Q: What surface does this 90-residue minibinder cover on its target, an LHH domain-containing protein from Bacillota?

Target: MRGPLYVKLSPSNYPNPDPPMTIPPVRYEPKTIEEVIRMRQGKGPTTKMLHGDKNIEAHHRQQVPVKNGGILDELEQKTHRGGGNHTRHDKPSQLTPSQRAKEIREHYKERGKEYILPGEGI

Starting binder: SLAFSEREIDEVVDAYDRMIEEELEFDFSDFPMISKKAIDVVGDIMAAVAQGNYSYAREIIRDIDNNKYLSRSEKRLLKRLLLSVVKKMQ

Backbone model:
Amino acid sequence: MRGPLYVKLSPSNYPNPDPPMTIPPVRYEPKTIEEVIRMRQGKGPTTKMLHGDKNIEAHHRQQVPVKNGGILDELEQKTHRGGGNHTRHDKPSQLTPSQRAKEIREHYKERGKEYILPGEGI
Amino acid sequence: SLAFSEREIDEVVDAYDRMIEEELEFDFSDFPMISKKAIDVVGDIMAAVAQGNYSYAREIIRDIDNNKYLSRSEKRLLKRLLLSVVKKMQ
Repeated sequence: MRGPLYVKLSPSNYPNPDPPMTIPPVRYEPKTIEEVIRMRQGKGPTTKMLHGDKNIEAHHRQQVPVKNGGILDELEQKTHRGGGNHTRHDKPSQLTPSQRAKEIREHYKERGKEYILPGEGI
Repeated sequence: SLAFSEREIDEVVDAYDRMIEEELEFDFSDFPMISKKAIDVVGDIMAAVAQGNYSYAREIIRDIDNNKYLSRSEKRLLKRLLLSVVKKMQ
């Protein structure tokens, strides 16, 4: 029995523990040309926050690699690191550090291609 | 002290950035006793570098010595491991 428990997830509002894979990916929408260009280079977009610019971090939901059907959620750095939850380190990792880094760069490059910049053809 | 100097932090971040750009995999074979917790710290550093969040990567490295979830032996191995990447990428 599962209701719509995860309505309105966002880069700044994300549960701990991670939501089920049936919940749609959480996405940050780039707001500037510079953010899209940065994403196309495989890097996280920068957000403007009350306390300055912050990068958006790609988080592997439940530590499952994309190649195994995992989902990357785009979270504000503060939200991704909030709570200091050491229990994330208690379980066998499904990701190597290199695989994690590679999937993050590939993710942002593909995300950046989803946006058409001024002067580009339709 | 198990703390990293600022020069060491810069060198580690630069080495990982080059490793990721060259699509080289990190090989833990020289550190068979490294713990999952320490490997997860490496993963956090590499993910930060991969997405261009260099200031956060530096913060993670700088804070290793004060990480209350790591034992002293884990911190020692982690420092040796991170500095070994600098040597490999020279």

A: Mainly the target helix bearing P97, S98, R100, A101, I104, R105 and Y108, plus nearby strands and loops. The binder's second helix supplies most of the contacts. All structures and outcomes here come from a structural model and remain unverified by experiment.

Q: Does E25P+K37R+I39M hold the target more tightly?

A: Seemingly not; its predicted grip loosens. M39 still meets target P97, but P25 leaves target S98, and the neighboring binder residues F26 and F28 lose their contacts too. Proline may distort that loop, though the substitutions cannot be separated.

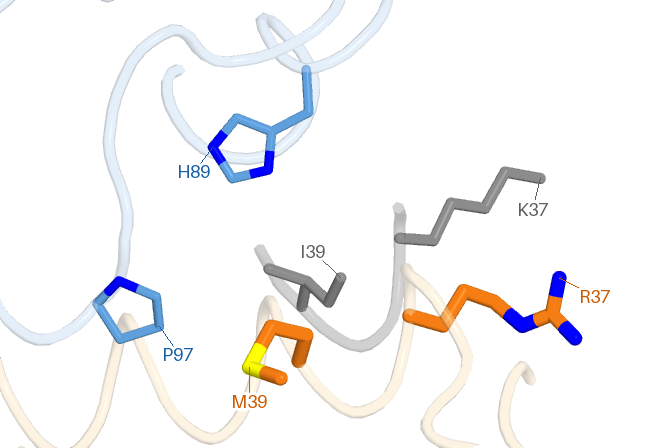
I39M and K37R near target H89 and P97, with old side chains gray, new ones orange and target residues blue. In every panel, a dashed line is a polar contact in that particular model; the text goes by what most predictions agree on, which may be fewer bonds.

Q: Judge D40L+D44A+V49I: does binding drop?

A: Yes, sharply in the prediction, which finds no reliable placement. The parent's D40 hydrogen-bonds to target H89 and its D44 pairs with target R100; leucine and alanine side chains can do neither.

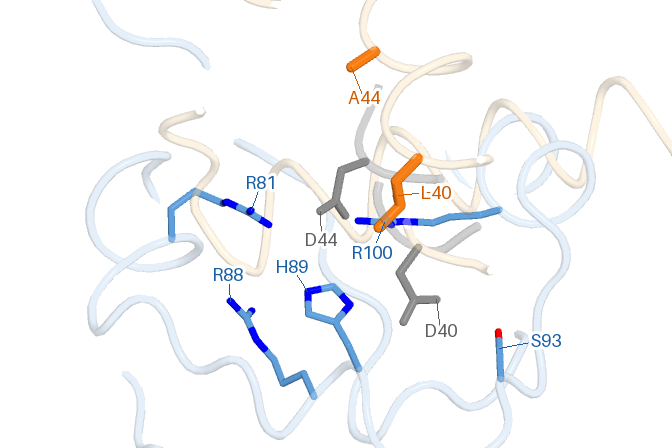
D40L and D44A laid onto the parent's pose, near target H89 and R100.

Q: Does E25D+V42A+Q51N make the binder less effective?

A: Yes, far less in the model, with no dependable pose. All three side chains shrink. Binder Q51 normally lies against target E57, I104 and Y108 and hydrogen-bonds to the backbone of target A58, a reach asparagine may lack.

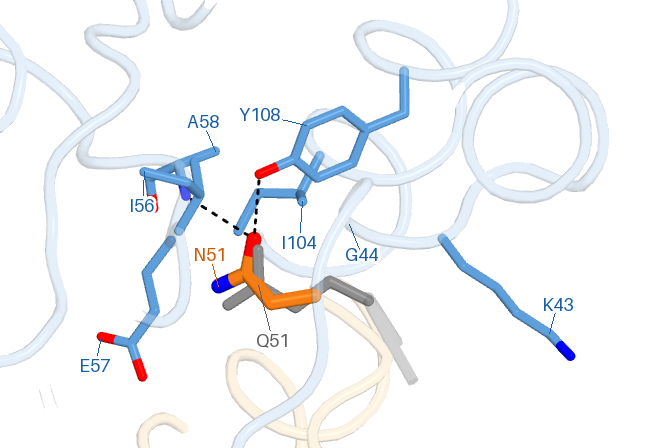
Q51N among target E57, A58, I104 and Y108.

Q: Does D40F+G43Y+A50Q grip more tightly?

A: No, its predicted grip is far looser and its position uncertain. Binder G43 and A50 sit close against target R100 and A101, so larger residues probably crowd that helix. F40 also cannot hydrogen-bond to target H89.

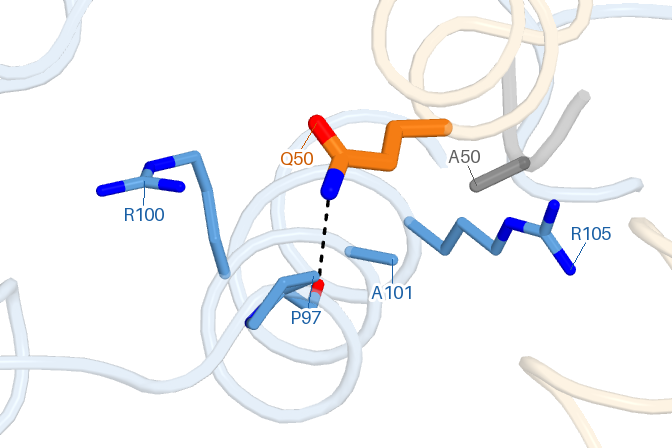
A50Q near target A101 and R105.

Q: Does binding drop with D44N?

A: No, it is predicted to hold steady. The salt bridge to target R100 becomes a hydrogen bond, so the charge seems dispensable. Binder D40 leaves target H89, while binder E21 gains a salt bridge to target K109.

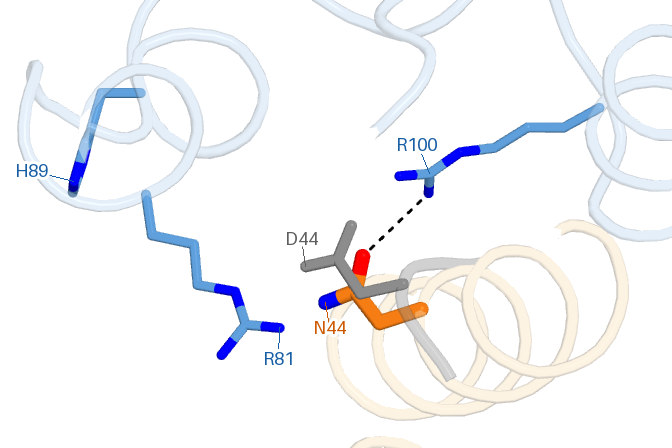
D44N near target H89 and R100.

Q: Is G52L less effective?

A: Yes, far less as modelled, with no trustworthy pose. Binder G52, just past the second helix, hydrogen-bonds to target R38 through its backbone. Leucine may not fit there, or may resist a turn that glycine makes easily.

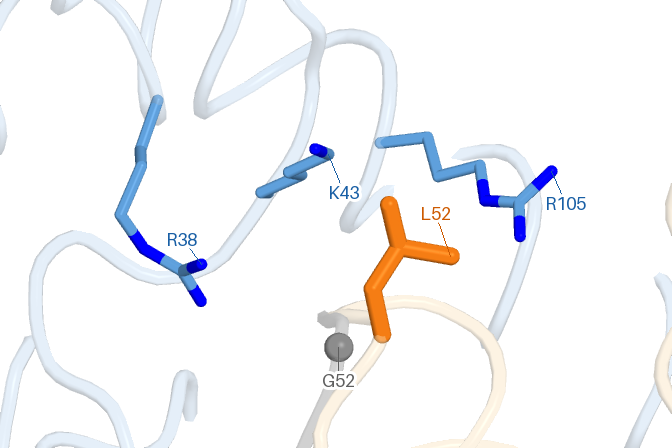
G52L near target R38 and K43.

Q: Does K37H tighten the hold?

A: Seemingly not; the computed grip stays similar. Binder K37 only grazes target H89, and histidine makes no lasting contact. Binder D40 loses its hydrogen bond to that residue without evident cost.

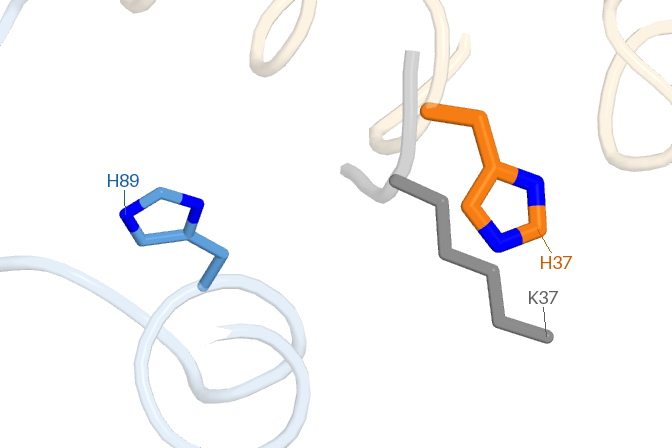
K37H near target H89.

Q: Judge G43R+V49Y+A50L: does binding fall?

A: Yes, steeply in the prediction. The binder shifts: L50 lies against target R100 and A101, R43 finds no steady partner, and binder F28 and I39 leave target P97. Added bulk probably prevents close seating, and new contacts with target Q99 and K102 do not compensate.

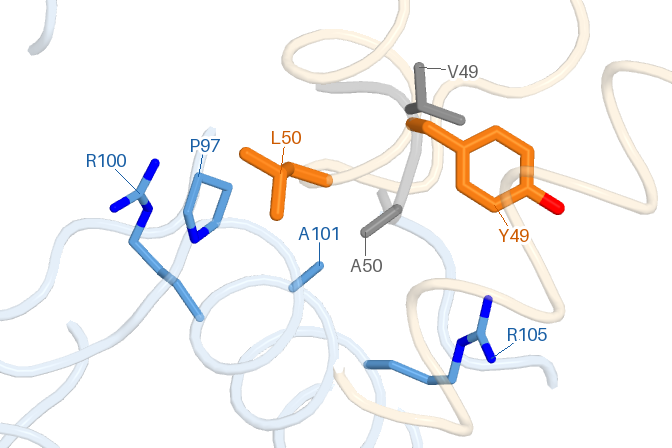
A50L and V49Y near target R100, A101 and R105.

Q: Does E21Y+D44F+A47F reduce effectiveness?

A: Yes, greatly in the model, which cannot place it reliably. Aromatic rings replace the acids paired with target R105 and R100, as well as the small alanine against the latter. Both lost pairing and crowding are plausible.

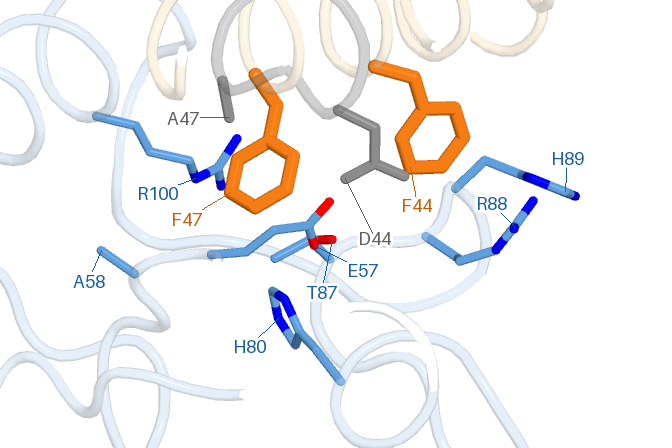
A47F and D44F near target E57, H89 and R100.

Q: Does I20Q+E25D+Q51L bind more tightly?

A: Seemingly not; predicted binding weakens. L51 keeps much of glutamine's contact but cannot hydrogen-bond to target A58. Q20 and D25 form hydrogen bonds to target R105 and S98 respectively, yet binder D17 and E21 lose their salt bridges to that arginine.

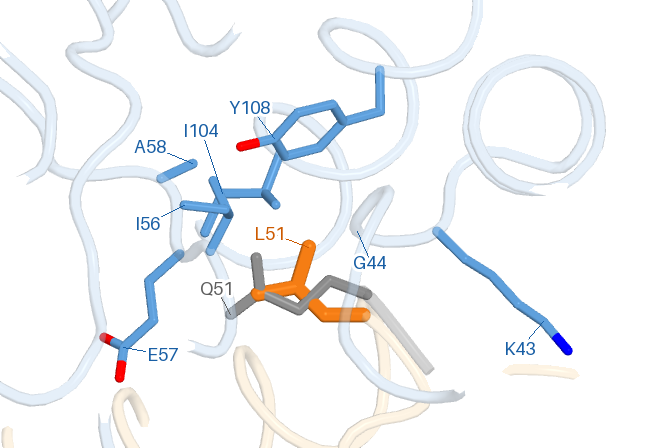
Q51L among target E57, A58, I104 and Y108.

Q: Does binding drop with E25L?

A: Yes, it is predicted to. Glutamate rests against target S98, whereas leucine hardly reaches it. A hydrophobic side chain seems poorly suited beside this serine.

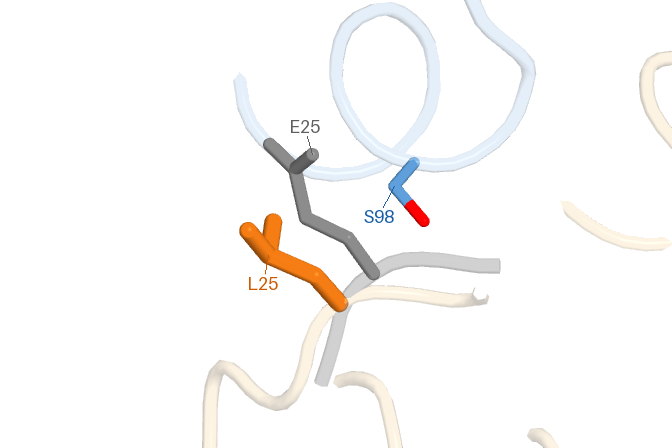
E25L near target S98.

Q: Is L24F+E25L+A47V less effective?

A: Yes, as modelled. F24 and L25 only brush target S98. V47 still meets target R100, but binder F28, I39 and V42 all leave target P97. E25L is unfavorable alone, so the other substitutions' share is unclear.

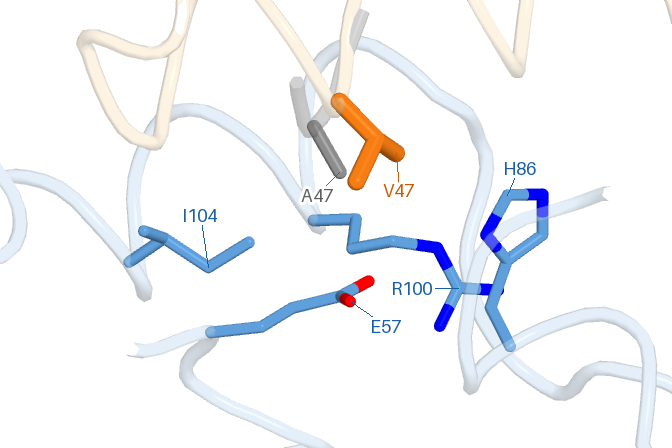
A47V near target R100 and I104.

Q: Does F26I hold on more tightly?

A: Seemingly yes; its predicted grip strengthens, and it becomes the parent. This loop residue keeps its backbone hydrogen bond to target S98, while binder D40 loosens from target H89. The contacts do not explain the gain.

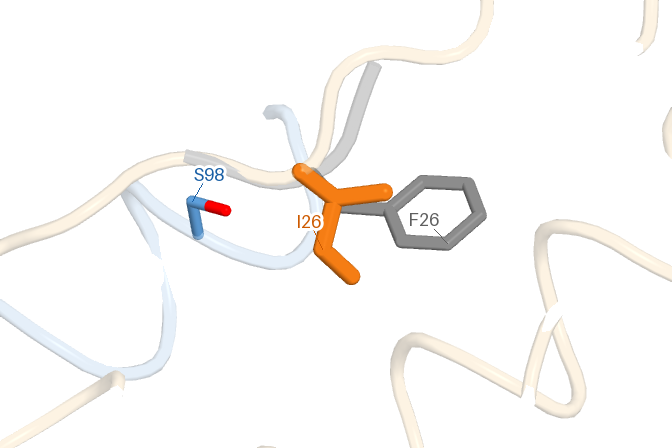
F26I near target S98.

Q: Judge V42I: does binding drop?

A: No, it holds steady in the prediction, and the parent stays. Both side chains lie against target P97, so the extra carbon seems to add little.

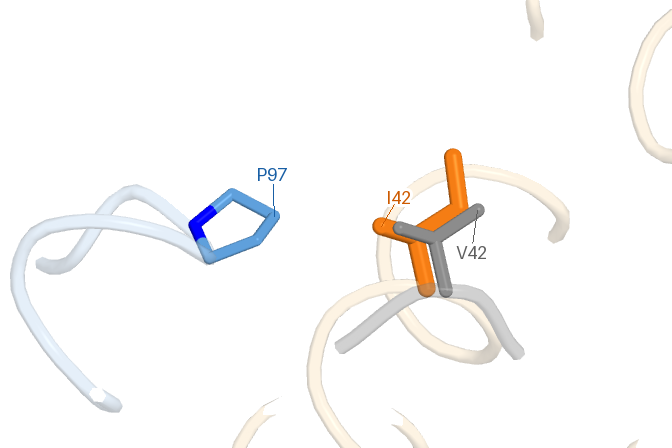
V42I near target P97.

Q: Does K36Q+D40E+L81A make the binder less effective?

A: No, it is predicted to be more effective, and becomes the parent. Where D40 only skims target H89, the longer E40 hydrogen-bonds to it and to the backbone of target S93, although binder D17 loses its salt bridge to target R105. Binder positions 36 and 81 make no steady target contact before or after, so E40 is a plausible cause, but no mutant isolates it.

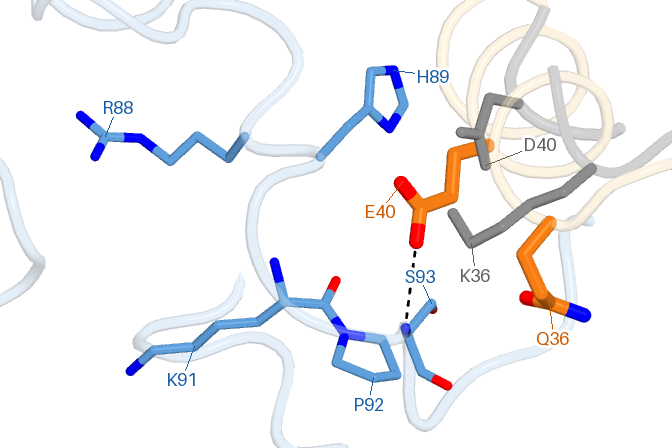
D40E and K36Q near target H89 and S93.

Q: Does K37R+V42P+Q51Y grip more tightly?

A: No, the computed grip is far looser, with no credible pose. Proline may disrupt the binder helix facing target P97, and tyrosine may overfill the site where binder Q51 hydrogen-bonds to target A58 and Y108.

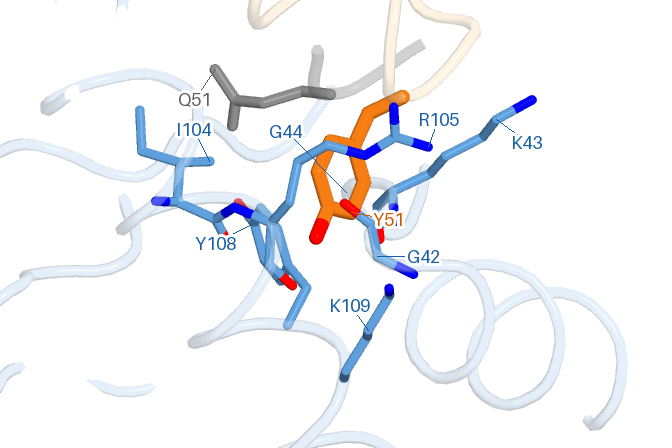
Q51Y laid onto the parent's pose, near target G44, I104 and Y108.

Q: Does binding fall with M33G+E59D+D65A?

A: No, it is predicted to stay level. In the binder's third helix, D59 preserves the salt bridge to target R81. Binder loop positions 33 and 65 have no steady target contact either way.

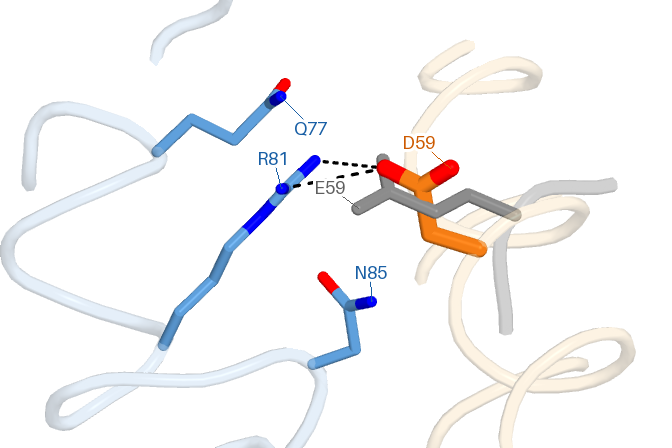
E59D near target Q77 and R81.

Q: Is E59D alone less effective?

A: No; equally effective in the model. This time the salt bridge to target R81 disappears, suggesting that it contributes little.

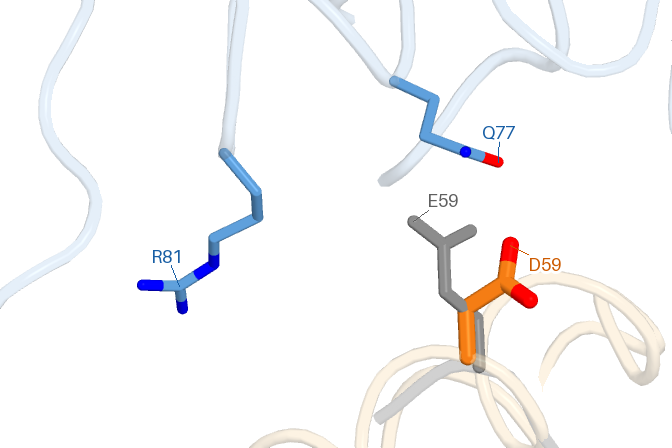
E59D alone, near target Q77 and R81.

Q: Does V41Y+Q51M+G52W hold the target more tightly?

A: No, predicted binding is far weaker and the placement unreliable. Binder V41 has no steady target contact to lose, but methionine gives up Q51's side-chain hydrogen bonds, and tryptophan replaces the glycine beside target R38 and K43, where leucine also fares badly.

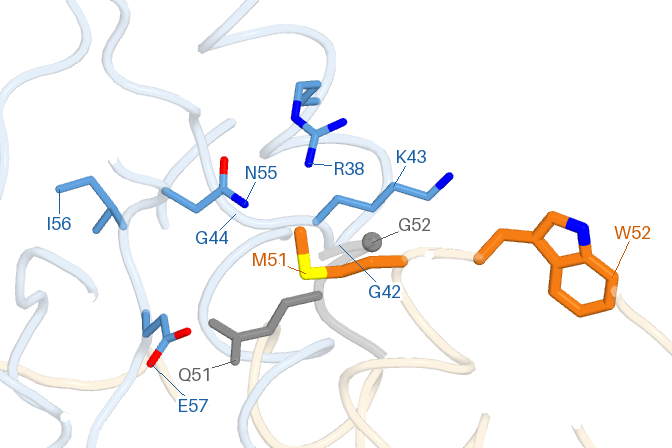
Q51M and G52W laid onto the parent's pose, near target R38, K43 and E57.

Q: Which design is best overall?

A: The one carrying F26I+K36Q+D40E+L81A. It is predicted to bind far better than the start, with a confidently modelled interface.

Final binder: SLAFSEREIDEVVDAYDRMIEEELEIDFSDFPMISQKAIEVVGDIMAAVAQGNYSYAREIIRDIDNNKYLSRSEKRLLKRALLSVVKKMQ

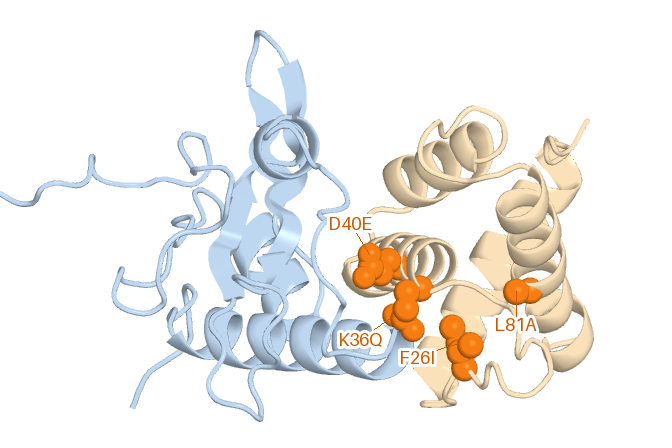
The final complex, with the target pale blue, the binder pale orange and side chains that differ from the start as orange spheres.

Q: What does this target want from a binder?

A: The predictions favor hydrophobic side chains at binder positions 28, 39, 42 and 46 around target P97, and glutamate at 25 with isoleucine at 26 beside target S98. Binder I20 and E21 cover target R105.

They also favor polar partners for target H89, S93 and R100: glutamate at binder position 40, and aspartate or asparagine at 44. Binder Q51 combines a close fit with hydrogen bonds, and every mutant replacing it fares worse, though always alongside other substitutions.

Binder positions 37 and 59 look tolerant. The things to avoid are leucine at 25, replacing glycine 52 with a large residue and, judging from combined substitutions, proline in the contact regions or bulk at 43, 47 and 50, where small residues appear to let the helices sit close.